Designing a minibinder against benzoate-CoA ligase

Target, bacterial benzoate-CoA ligase: MSIIGIARQFNAAAIFIDTHMEKGRQDRPAIVCGERTVSYGALYENVNRFGNVLRDRDVRMEERVAILLPDIPEFAFTFFGTIKIGAVAVPLNTLLGPEEYEYLLDDSRARLLVVHVSLLEAILEIRDRLKYLRHIVVCGGDGADYPRATE

Starting binder, 70 residues: GFKLNVRSFLAFFFSFLREVFAEDDLPPELQKELSEEMKQKAGKYPGYTEEEYEELKEEMKKEYEKAKAQ

Computed backbone of the complex, before any changes:
């Protein structure tokens, strides 16, 4: 039994993040990326927003969400957002080719992929051959600070 | 202050989880060594006093025990 994957009664990502809000620590820096500073409050809000994106696409407890993003704050939003709704995060290496992504997406049976726009073309090359993937959420593009990508 | 990039933040989260759960499952000799390392590392976790860090660990452990009892 994974510590992170225990049912809704225990959720390490939720406890870790939400405790900061309960203790009034929302203004403390959590993540810095270049000139972007993400406070624990902003992390909390974006994590919950991404969890809602997943629920809106019918991602259920224990289903897999593949994450193909560089090391930007949106990685944390999607990673913790996935875990917070009880789904399973599957981070993918950004340095692979389309054939490796095809294998990894089918092998993991991921229902949804979050992909940075810079890697989208590699995914589109193989999309029609994927057996289980239902949704692609695109992150990045023209300055979105938060993963509200659409297909 | 201390700044965490995304990779370091995730590493911190997983290290935190290992500390919370490893304390309960380690032999007594290793538990003592781990406690010494944690004391030496208390000031290395950005934005946390030792008290705040222990508070977060206690909350996580409490929620885990509640889930196990169900």
């Amino acid at each position: 039994m994974s510590i992170i994957g225990i049912a809704r009664q225990f959720n390490a990502a939720a406890i870790f993040i939400d405790t900061h809000m309960e203790k009034g620590r929302q203004d403390r820096p959590a993540i810095v990326c270049g000139e972007r500073t993400v406070s624990y409050g902003a992390l909390y809000e974006n994590v919950n927003r991404f969890g809602n994106v997943l629920r809106d696409r019918d991602v259920r407890m224990e289903e897999r969400v593949a994450i193909l993003l560089p090391d930007i704050p949106e990685f944390a939003f999607t990673f913790f957002g996935t875990i917070k709704i009880g789904a399973v995060a599957v981070p993918l290496n950004t340095l692979l080719g389309p054939e490796e992504y095809e294998y990894l997406l089918d092998d993991s049976r991921a229902r949804l992929l979050v992909v940075h726009v810079s890697l989208l073309e590699a995914i589109l090359e193989i999309r029609d051959r994927l057996k289980y993937l239902r949704h692609i959420v695109v992150c990045g593009g023209d300055g979105a600070d938060y993963p509200r990508a659409t297909e | 202050g201390f700044k965490l990039n995304v990779r370091s933040f995730l590493a911190f989260f997983f290290s935190f989880l290992r500390e919370v759960f490893a304390e309960d499952d380690l032999p007594p000799e290793l538990q003592k060594e781990l406690s010494e390392e944690m004391k030496q590392k208390a000031g290395k976790y950005p934005g946390y006093t030792e008290e705040e860090y222990e508070e977060l660990k206690e909350e996580m452990k409490k929620e885990y025990e509640k889930a196990k009892a169900q």

All structures and effects described here are predictions from a structural model, and none has been verified by experiment.

1. F21M/E59L/M60V is predicted to leave binding about the same, so the starting sequence remains the working design. In the binder's third helix, Val60 keeps the target's Phe10 and Ile15 but loses Ala12 and Phe16, while Leu59 only grazes its Thr19. In the first helix, Met21 retains the target's Phe10 and adds Ile6. Small losses and gains in nonpolar packing may cancel.

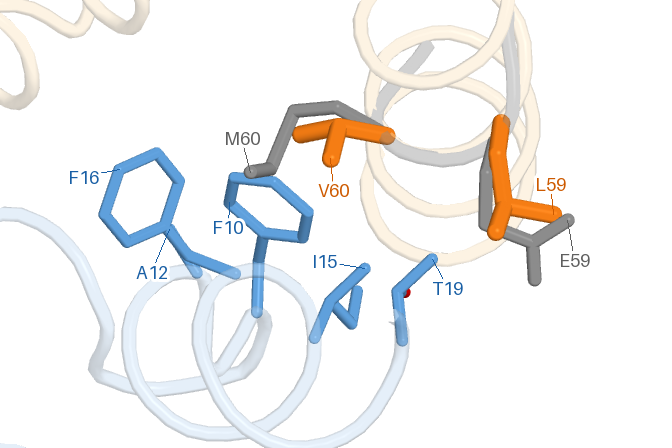
M60V and E59L beside the target's Phe10, Ala12, Ile15, Phe16 and Thr19, with old side chains gray, new ones orange and target residues blue. In every panel, a dashed line is a polar contact in that particular model; the description keeps to bonds found in a majority of the models.

2. L10D/Y48K/M60R is predicted to bind far worse, and the model cannot place it reliably. The binder's Leu10 had rested on the target's Phe75, Phe79 and Phe80, its Met60 on a second nonpolar patch around Phe10, and its Tyr48 on His20. Charged groups are costly to bury against such surfaces, a likely cause, though the three replacements cannot be separated.

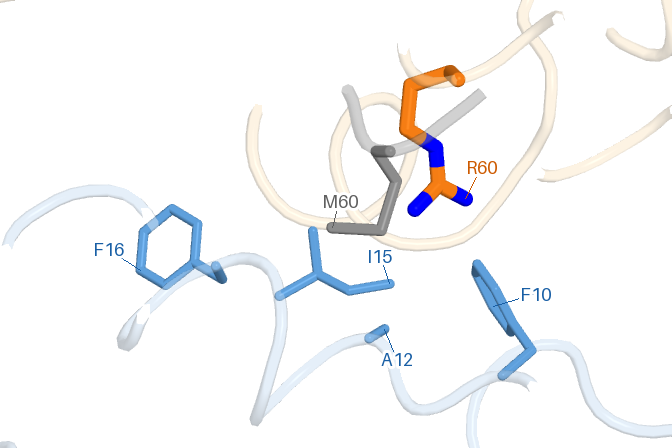
M60R, laid onto the earlier design's pose, near the target's Phe10, Ala12, Ile15 and Phe16.

3. L4M/L30E/P46M is predicted to bind better and becomes the working design. Met46, in the binder's second helix, packs against the target's Tyr40, where proline made no lasting contact. Met4 preserves the backbone hydrogen bond to the target's strand at Val32, and position 30 stays off the interface. Added packing, including new contacts from the binder's Leu17 and Phe21, may outweigh a lost hydrogen bond and salt bridge elsewhere.

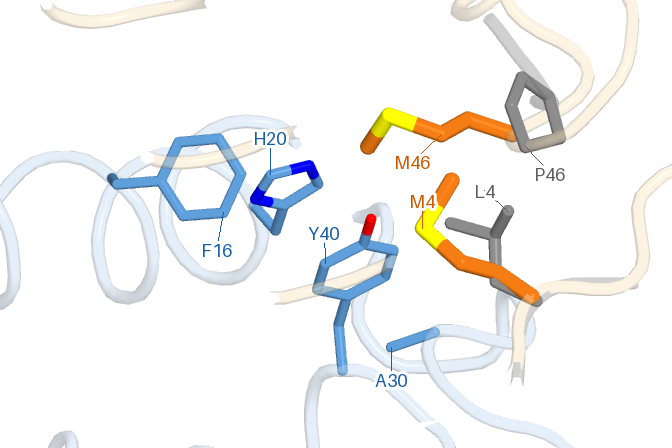
L4M and P46M with the target's Phe16, His20, Ala30 and Tyr40.

4. With E59Y/E63D/Y64N, the modelled interaction gets much weaker, and no trustworthy pose emerges. The binder's Glu63 and Tyr64 had both covered the target's Phe10, with Glu63 also reaching Ile15. Shorter, polar side chains probably cover this patch poorly. Removing the binder's Glu59 from beside the target's like-charged Glu22 does not rescue the combination.

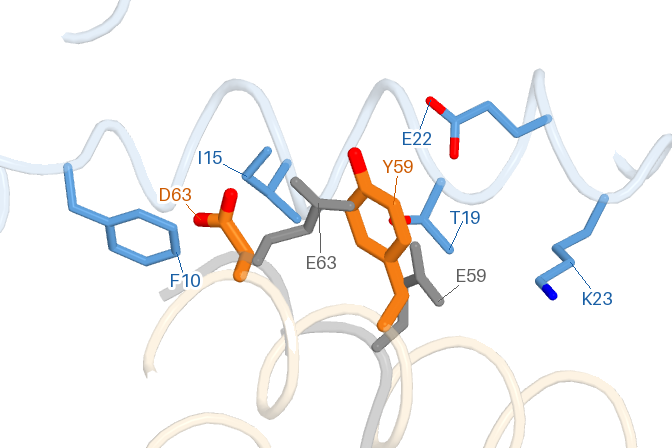
E63D and E59Y, laid onto the earlier design's pose, near the target's Phe10, Ile15, Thr19, Glu22 and Lys23.

5. M4W/F9W/L10Y underperforms by a wide margin in silico. The binder's Trp4 gains packing around the target's Ile31 and Ile72. However, Phe9 of the binder had filled a pocket formed by the target's Phe16, Ala30, Ile31, Tyr40, Leu43 and Phe80, and Trp9 reaches only the two phenylalanines. Tyr10 likewise loses the target's Phe75 and Phe80. The larger rings may keep the first helix from seating properly.

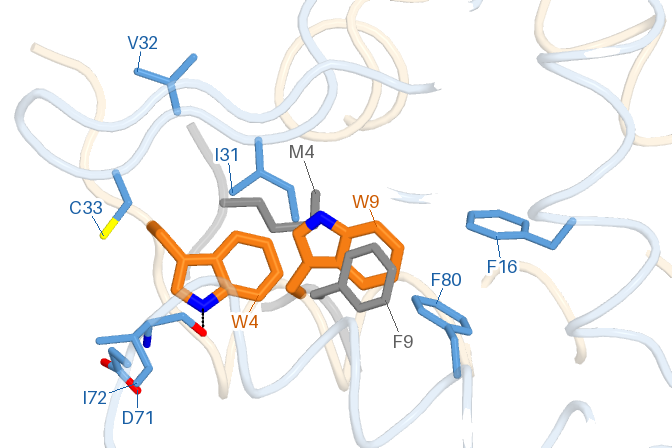
M4W and F9W, with the old binder laid onto the new pose, among the target's Phe16, Ile31, Val32, Cys33, Asp71, Ile72 and Phe80.

6. K3A/V6A/D25E is predicted to strengthen binding and is carried forward. Ala3 lies against the target's strand from Pro29 to Val32, which lysine hardly reached. Ala6 gives up valine's packing but hydrogen-bonds through its backbone to the target's Asp71. The binder's Asn5 and the backbone of Arg7 join in, although Arg7 loses its salt bridge there. A smaller residue 6 may let Asp71 cap the start of the helix, where backbone NH groups need partners. Glu25 makes no lasting contact.

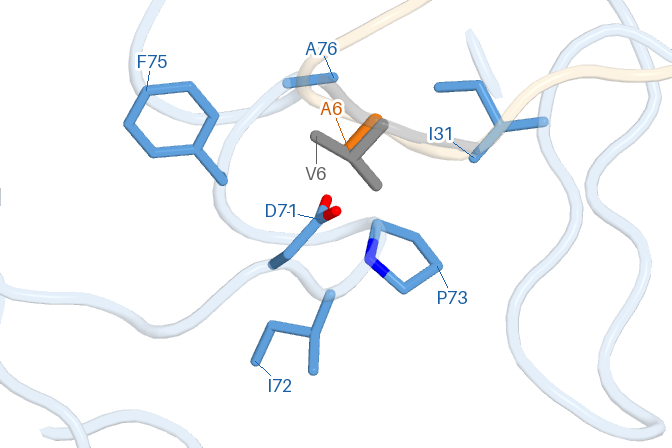
V6A beside the target's Ile31, Asp71, Ile72, Pro73, Phe75 and Ala76.

7. M46F/E52L is expected to be a weaker binder than the working design. Phe46 exchanges methionine's packing on the target's Tyr40 for a backbone hydrogen bond to Arg28. Leu52 still touches the target's Arg25 but cannot form glutamate's salt bridge with Arg28, and the binder's Glu55 loses its bridge to Arg25. This positively charged edge seems to favor an acidic partner.

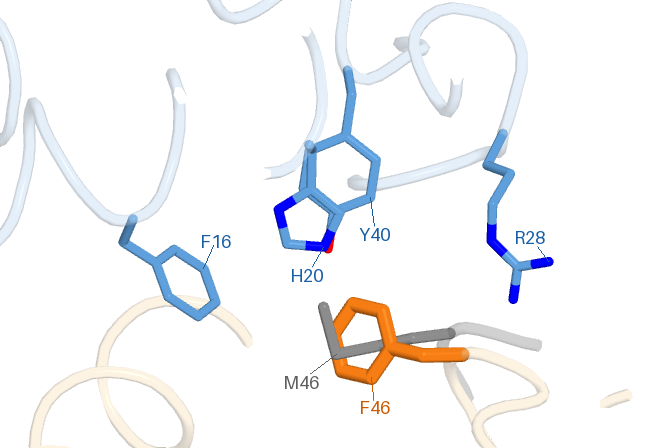
M46F with the target's Phe16, His20, Arg28 and Tyr40.

8. A3F/E55V/A67G is predicted to weaken binding. Phe3 touches only Val32 of the four target residues that alanine reached. Val55 loses glutamate's salt bridges to the target's Lys23 and Arg25, and Gly67 loses contact with its Phe10. Glycine also tends to destabilize helices, so several causes are plausible.

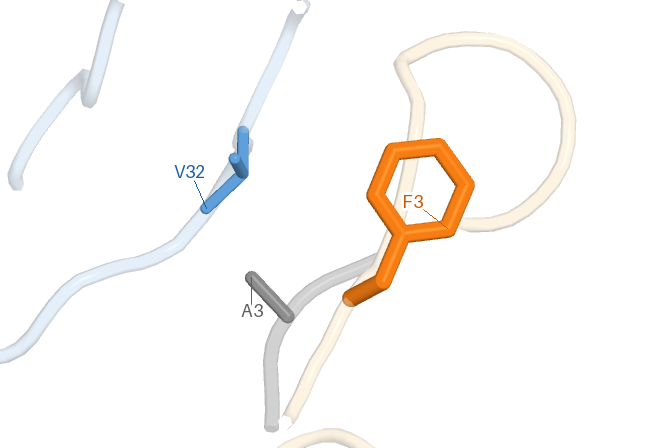
A3F, with the old binder laid onto the new pose, beside the target's Val32.

9. A3R/G47P makes no clear difference in silico and is not kept. Arg3 gives up alanine's contacts with the target's strand, while Pro47, in a binder loop, makes a backbone hydrogen bond to the target's Arg28, which glycine only brushed. Either the two effects offset each other or packing at position 3 matters little.

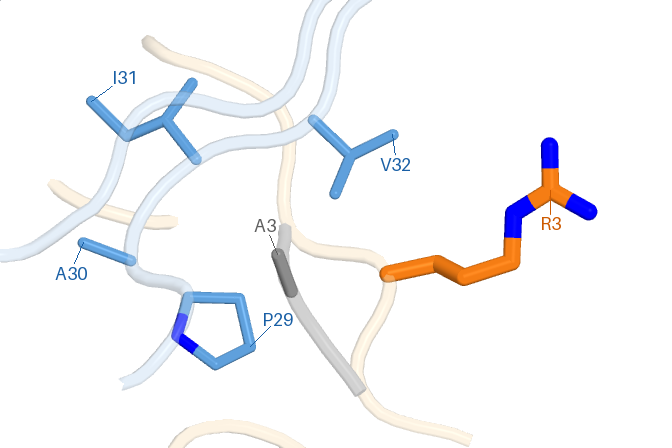
A3R beside the target's Pro29, Ala30, Ile31 and Val32.

10. M46I/L56K is predicted to bind worse. Ile46 scarcely reaches the target's Tyr40. Lys56 keeps leucine's contact with the target's Phe16 and hydrogen-bonds to its Thr19, but brings a positive charge close to its Arg25. Repulsion and reduced packing could each contribute.

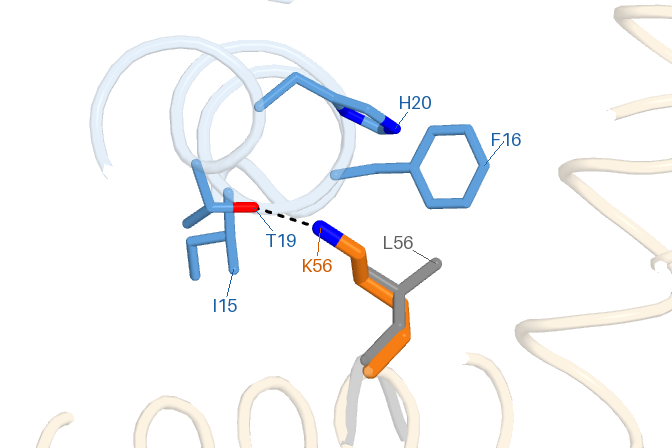
L56K with the target's Ile15, Phe16, Thr19 and His20.

11. The modelled interaction gets weaker with F9G/R18K/Y48F. Gly9 vacates the nonpolar pocket, leaving only a glancing contact with the target's Phe80. Phe48 packs on the target's His20 and Tyr40 but lacks tyrosine's hydrogen bond to His20, and position 18 had little contact to lose. The emptied pocket is the likeliest cause.

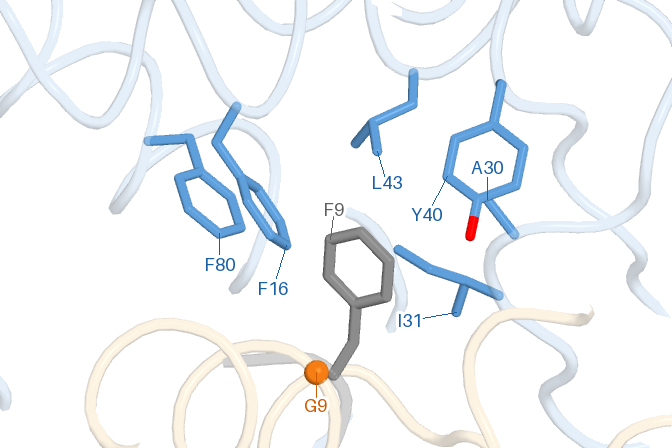
F9G among the target's Phe16, Ala30, Ile31, Tyr40, Leu43 and Phe80.

12. M4V/F9V/L10M underperforms the working design in silico. Val4 adds a backbone hydrogen bond to the target's Ala30, but Val9 reaches only Ile31 and Phe80 in the pocket, and Met10 loses the target's Phe80. Together with the tryptophan and glycine variants, this suggests that position 9 needs the right size and shape as well as hydrophobicity.

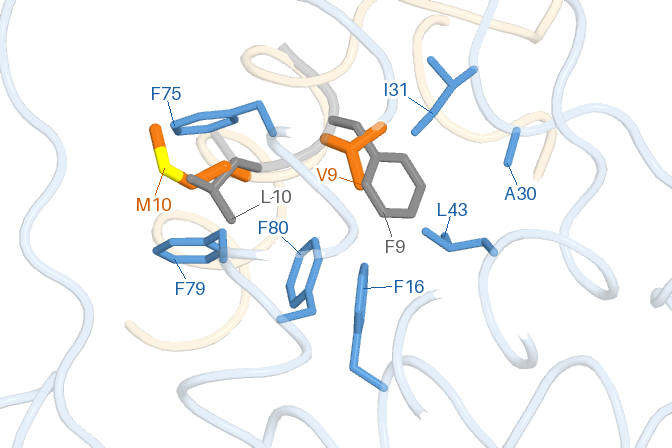
F9V and L10M with the target's Phe16, Ala30, Ile31, Leu43, Phe75, Phe79 and Phe80.

13. F12L/Y48E is expected to bind more weakly. Leu12 loses the contact that phenylalanine made with the target's Phe16. Glu48 keeps a hydrogen bond to the target's His20 but no longer packs against it, and the binder's Met46 shifts from the target's Tyr40 to Phe16. The hydrogen bond apparently cannot make up for the lost packing.

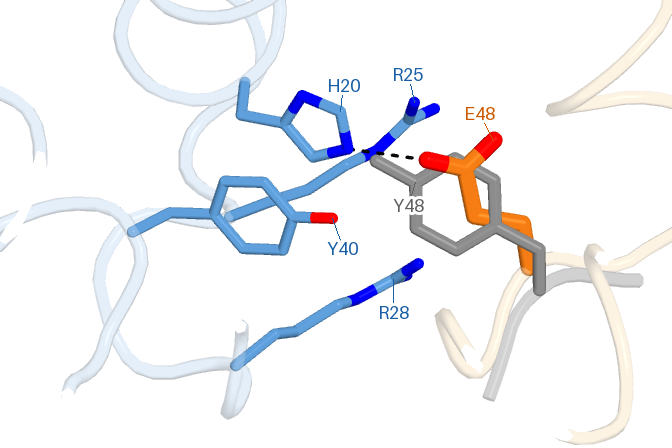
Y48E with the target's His20, Arg25, Arg28 and Tyr40.

14. Y48M/E59K is predicted to bind far better and becomes the working design. The binder's Glu59 had sat near the target's Glu22, and Lys59 turns that repulsion into a salt bridge while packing on the target's Ile15 and Thr19. Met48 packs on the target's His20 without a hydrogen bond. The binder's Glu55 loses both salt bridges, and its Met46 trades packing on the target's Tyr40 for a backbone hydrogen bond. The charge reversal is an attractive explanation, but neither replacement is tested alone.

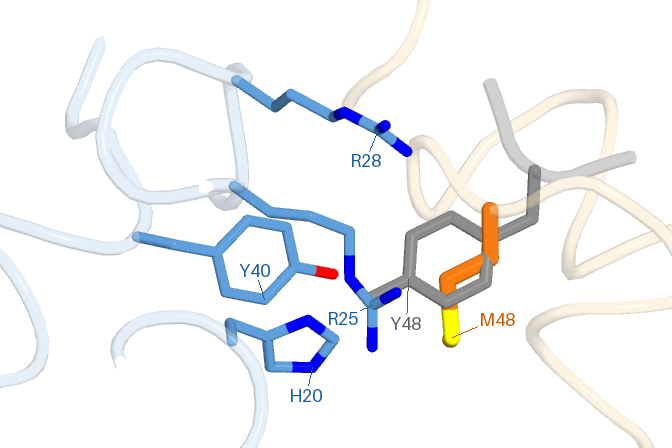
Y48M with the target's His20, Arg25, Arg28 and Tyr40.

15. R7Q/F9N/E63G is expected to be a much weaker binder, and its placement on the target is uncertain. The binder's Arg7 had engaged the target's Leu69, Asp71 and Phe75, its Phe9 the pocket, and its Glu63 the Phe10 patch. Polar asparagine is a poor match for the pocket, but three sites are disturbed at once.

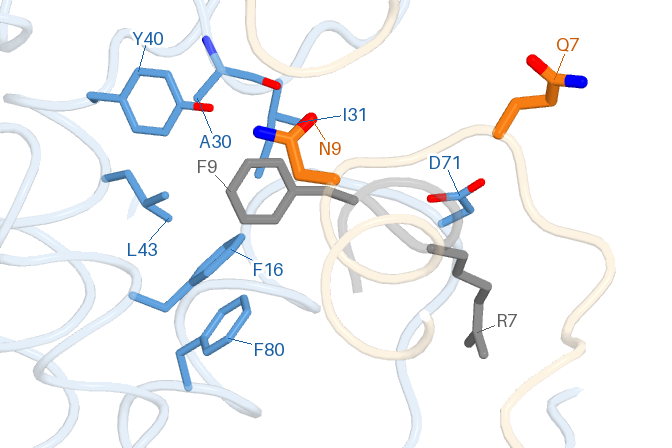
F9N and R7Q, laid onto the earlier design's pose, near the target's Phe16, Ala30, Ile31, Tyr40, Leu43, Asp71 and Phe80.

16. R7N/Y64M is predicted to weaken binding greatly. Asn7 hydrogen-bonds to the target's Asp71, but loses arginine's hydrogen bond to the Leu69 backbone and its packing on Phe75. Met64 loses tyrosine's contact with the target's Phe10. Arginine's reach and tyrosine's broad ring may each help hold one end of the interface.

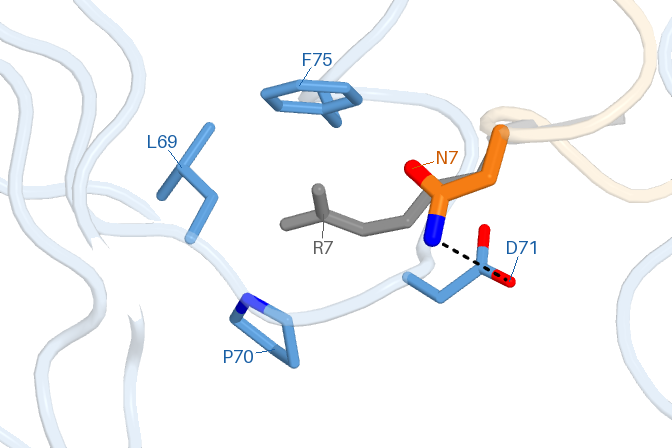
R7N beside the target's Leu69, Pro70, Asp71 and Phe75.

17. G47D/E52Y/L56F is predicted to bind worse. Asp47 gains a salt bridge with the target's Arg28, but Tyr52 gives up glutamate's bridges to both Arg25 and Arg28. Phe56 touches the same target residues as leucine, Phe16 and Thr19, and the binder's Met48 loses its contact with the target's His20. The relocated negative charge may be an incomplete substitute for Glu52.

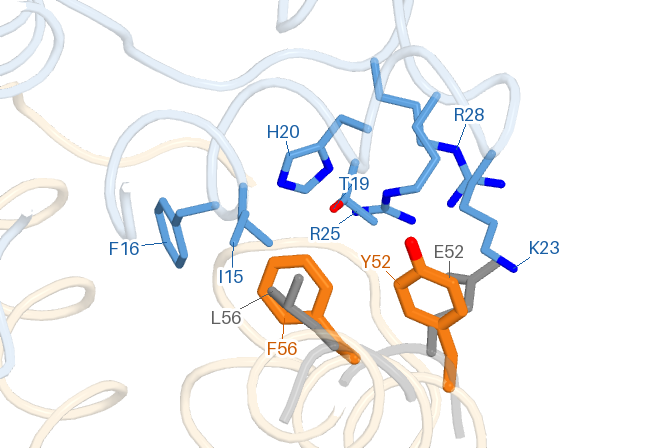
E52Y and L56F with the target's Ile15, Phe16, Thr19, His20, Lys23, Arg25 and Arg28.

18. With F9E/L17P/E52M, the modelled interaction gets far weaker. The binder shifts position, Glu9 makes no lasting contact, and the backbone hydrogen bond from the binder's Met4 to the target's Val32 is lost. Met52 packs around the target's Arg25 and Arg28 without salt bridges, and Pro17 touches the target's Phe10 instead of Ala12. A charge at the pocket position and a proline within the first helix could each unseat the binder.

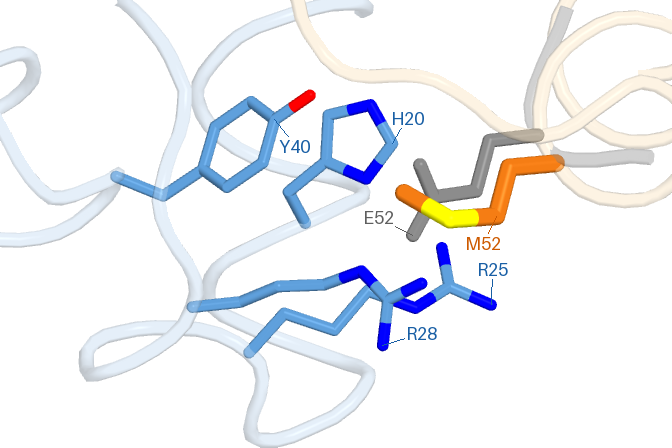
E52M, with the old binder laid onto the new pose, near the target's His20, Arg25, Arg28 and Tyr40.

The best design comes from trial 14 and carries K3A/L4M/V6A/D25E/L30E/P46M/Y48M/E59K. It is predicted to bind far better than the starting design, with a confidently modelled interface.

Final sequence: GFAMNARSFLAFFFSFLREVFAEDELPPEEQKELSEEMKQKAGKYMGMTEEEYEELKEKMKKEYEKAKAQ

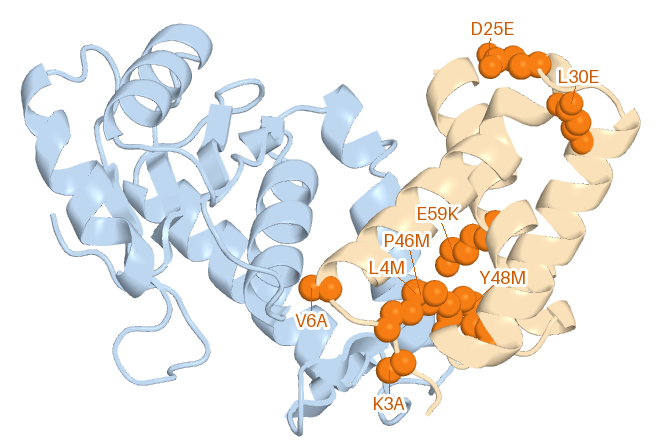
The whole final complex, with the target pale blue, the binder pale orange and the side chains that differ from the start as orange spheres.

Because every trial combines replacements, preferences at single positions are inferences. The predictions favor a nonpolar first helix, with the binder's Phe9 in the pocket between the target's Phe16, Ile31 and Phe80, and Leu10 against its Phe75, Phe79 and Phe80. The binder's Phe12, Phe13, Phe14, Phe16 and Leu17 extend that face. Near the start of the helix, they favor backbone pairing from position 4 to the target's Val32, a small residue at 6, and Asn5 and Arg7 around the target's Asp71.

On the third helix, the predictions favor nonpolar residues at 56 and 60, with Glu63 and Tyr64 covering the target's Phe10. Charges should complement the target's, with Glu52 facing its Arg25 and Arg28, and Lys59 facing its Glu22. Methionine suits positions 46 and 48, near the target's Tyr40 and His20, while position 3 appears more forgiving.

The changes to avoid, according to these predictions, are smaller, larger or polar residues at 9, charges on the nonpolar patches, a positive charge at 56, loss of the acid at 52, shorter side chains at 7 and 63, loss of the ring at 64, and proline inside the first helix.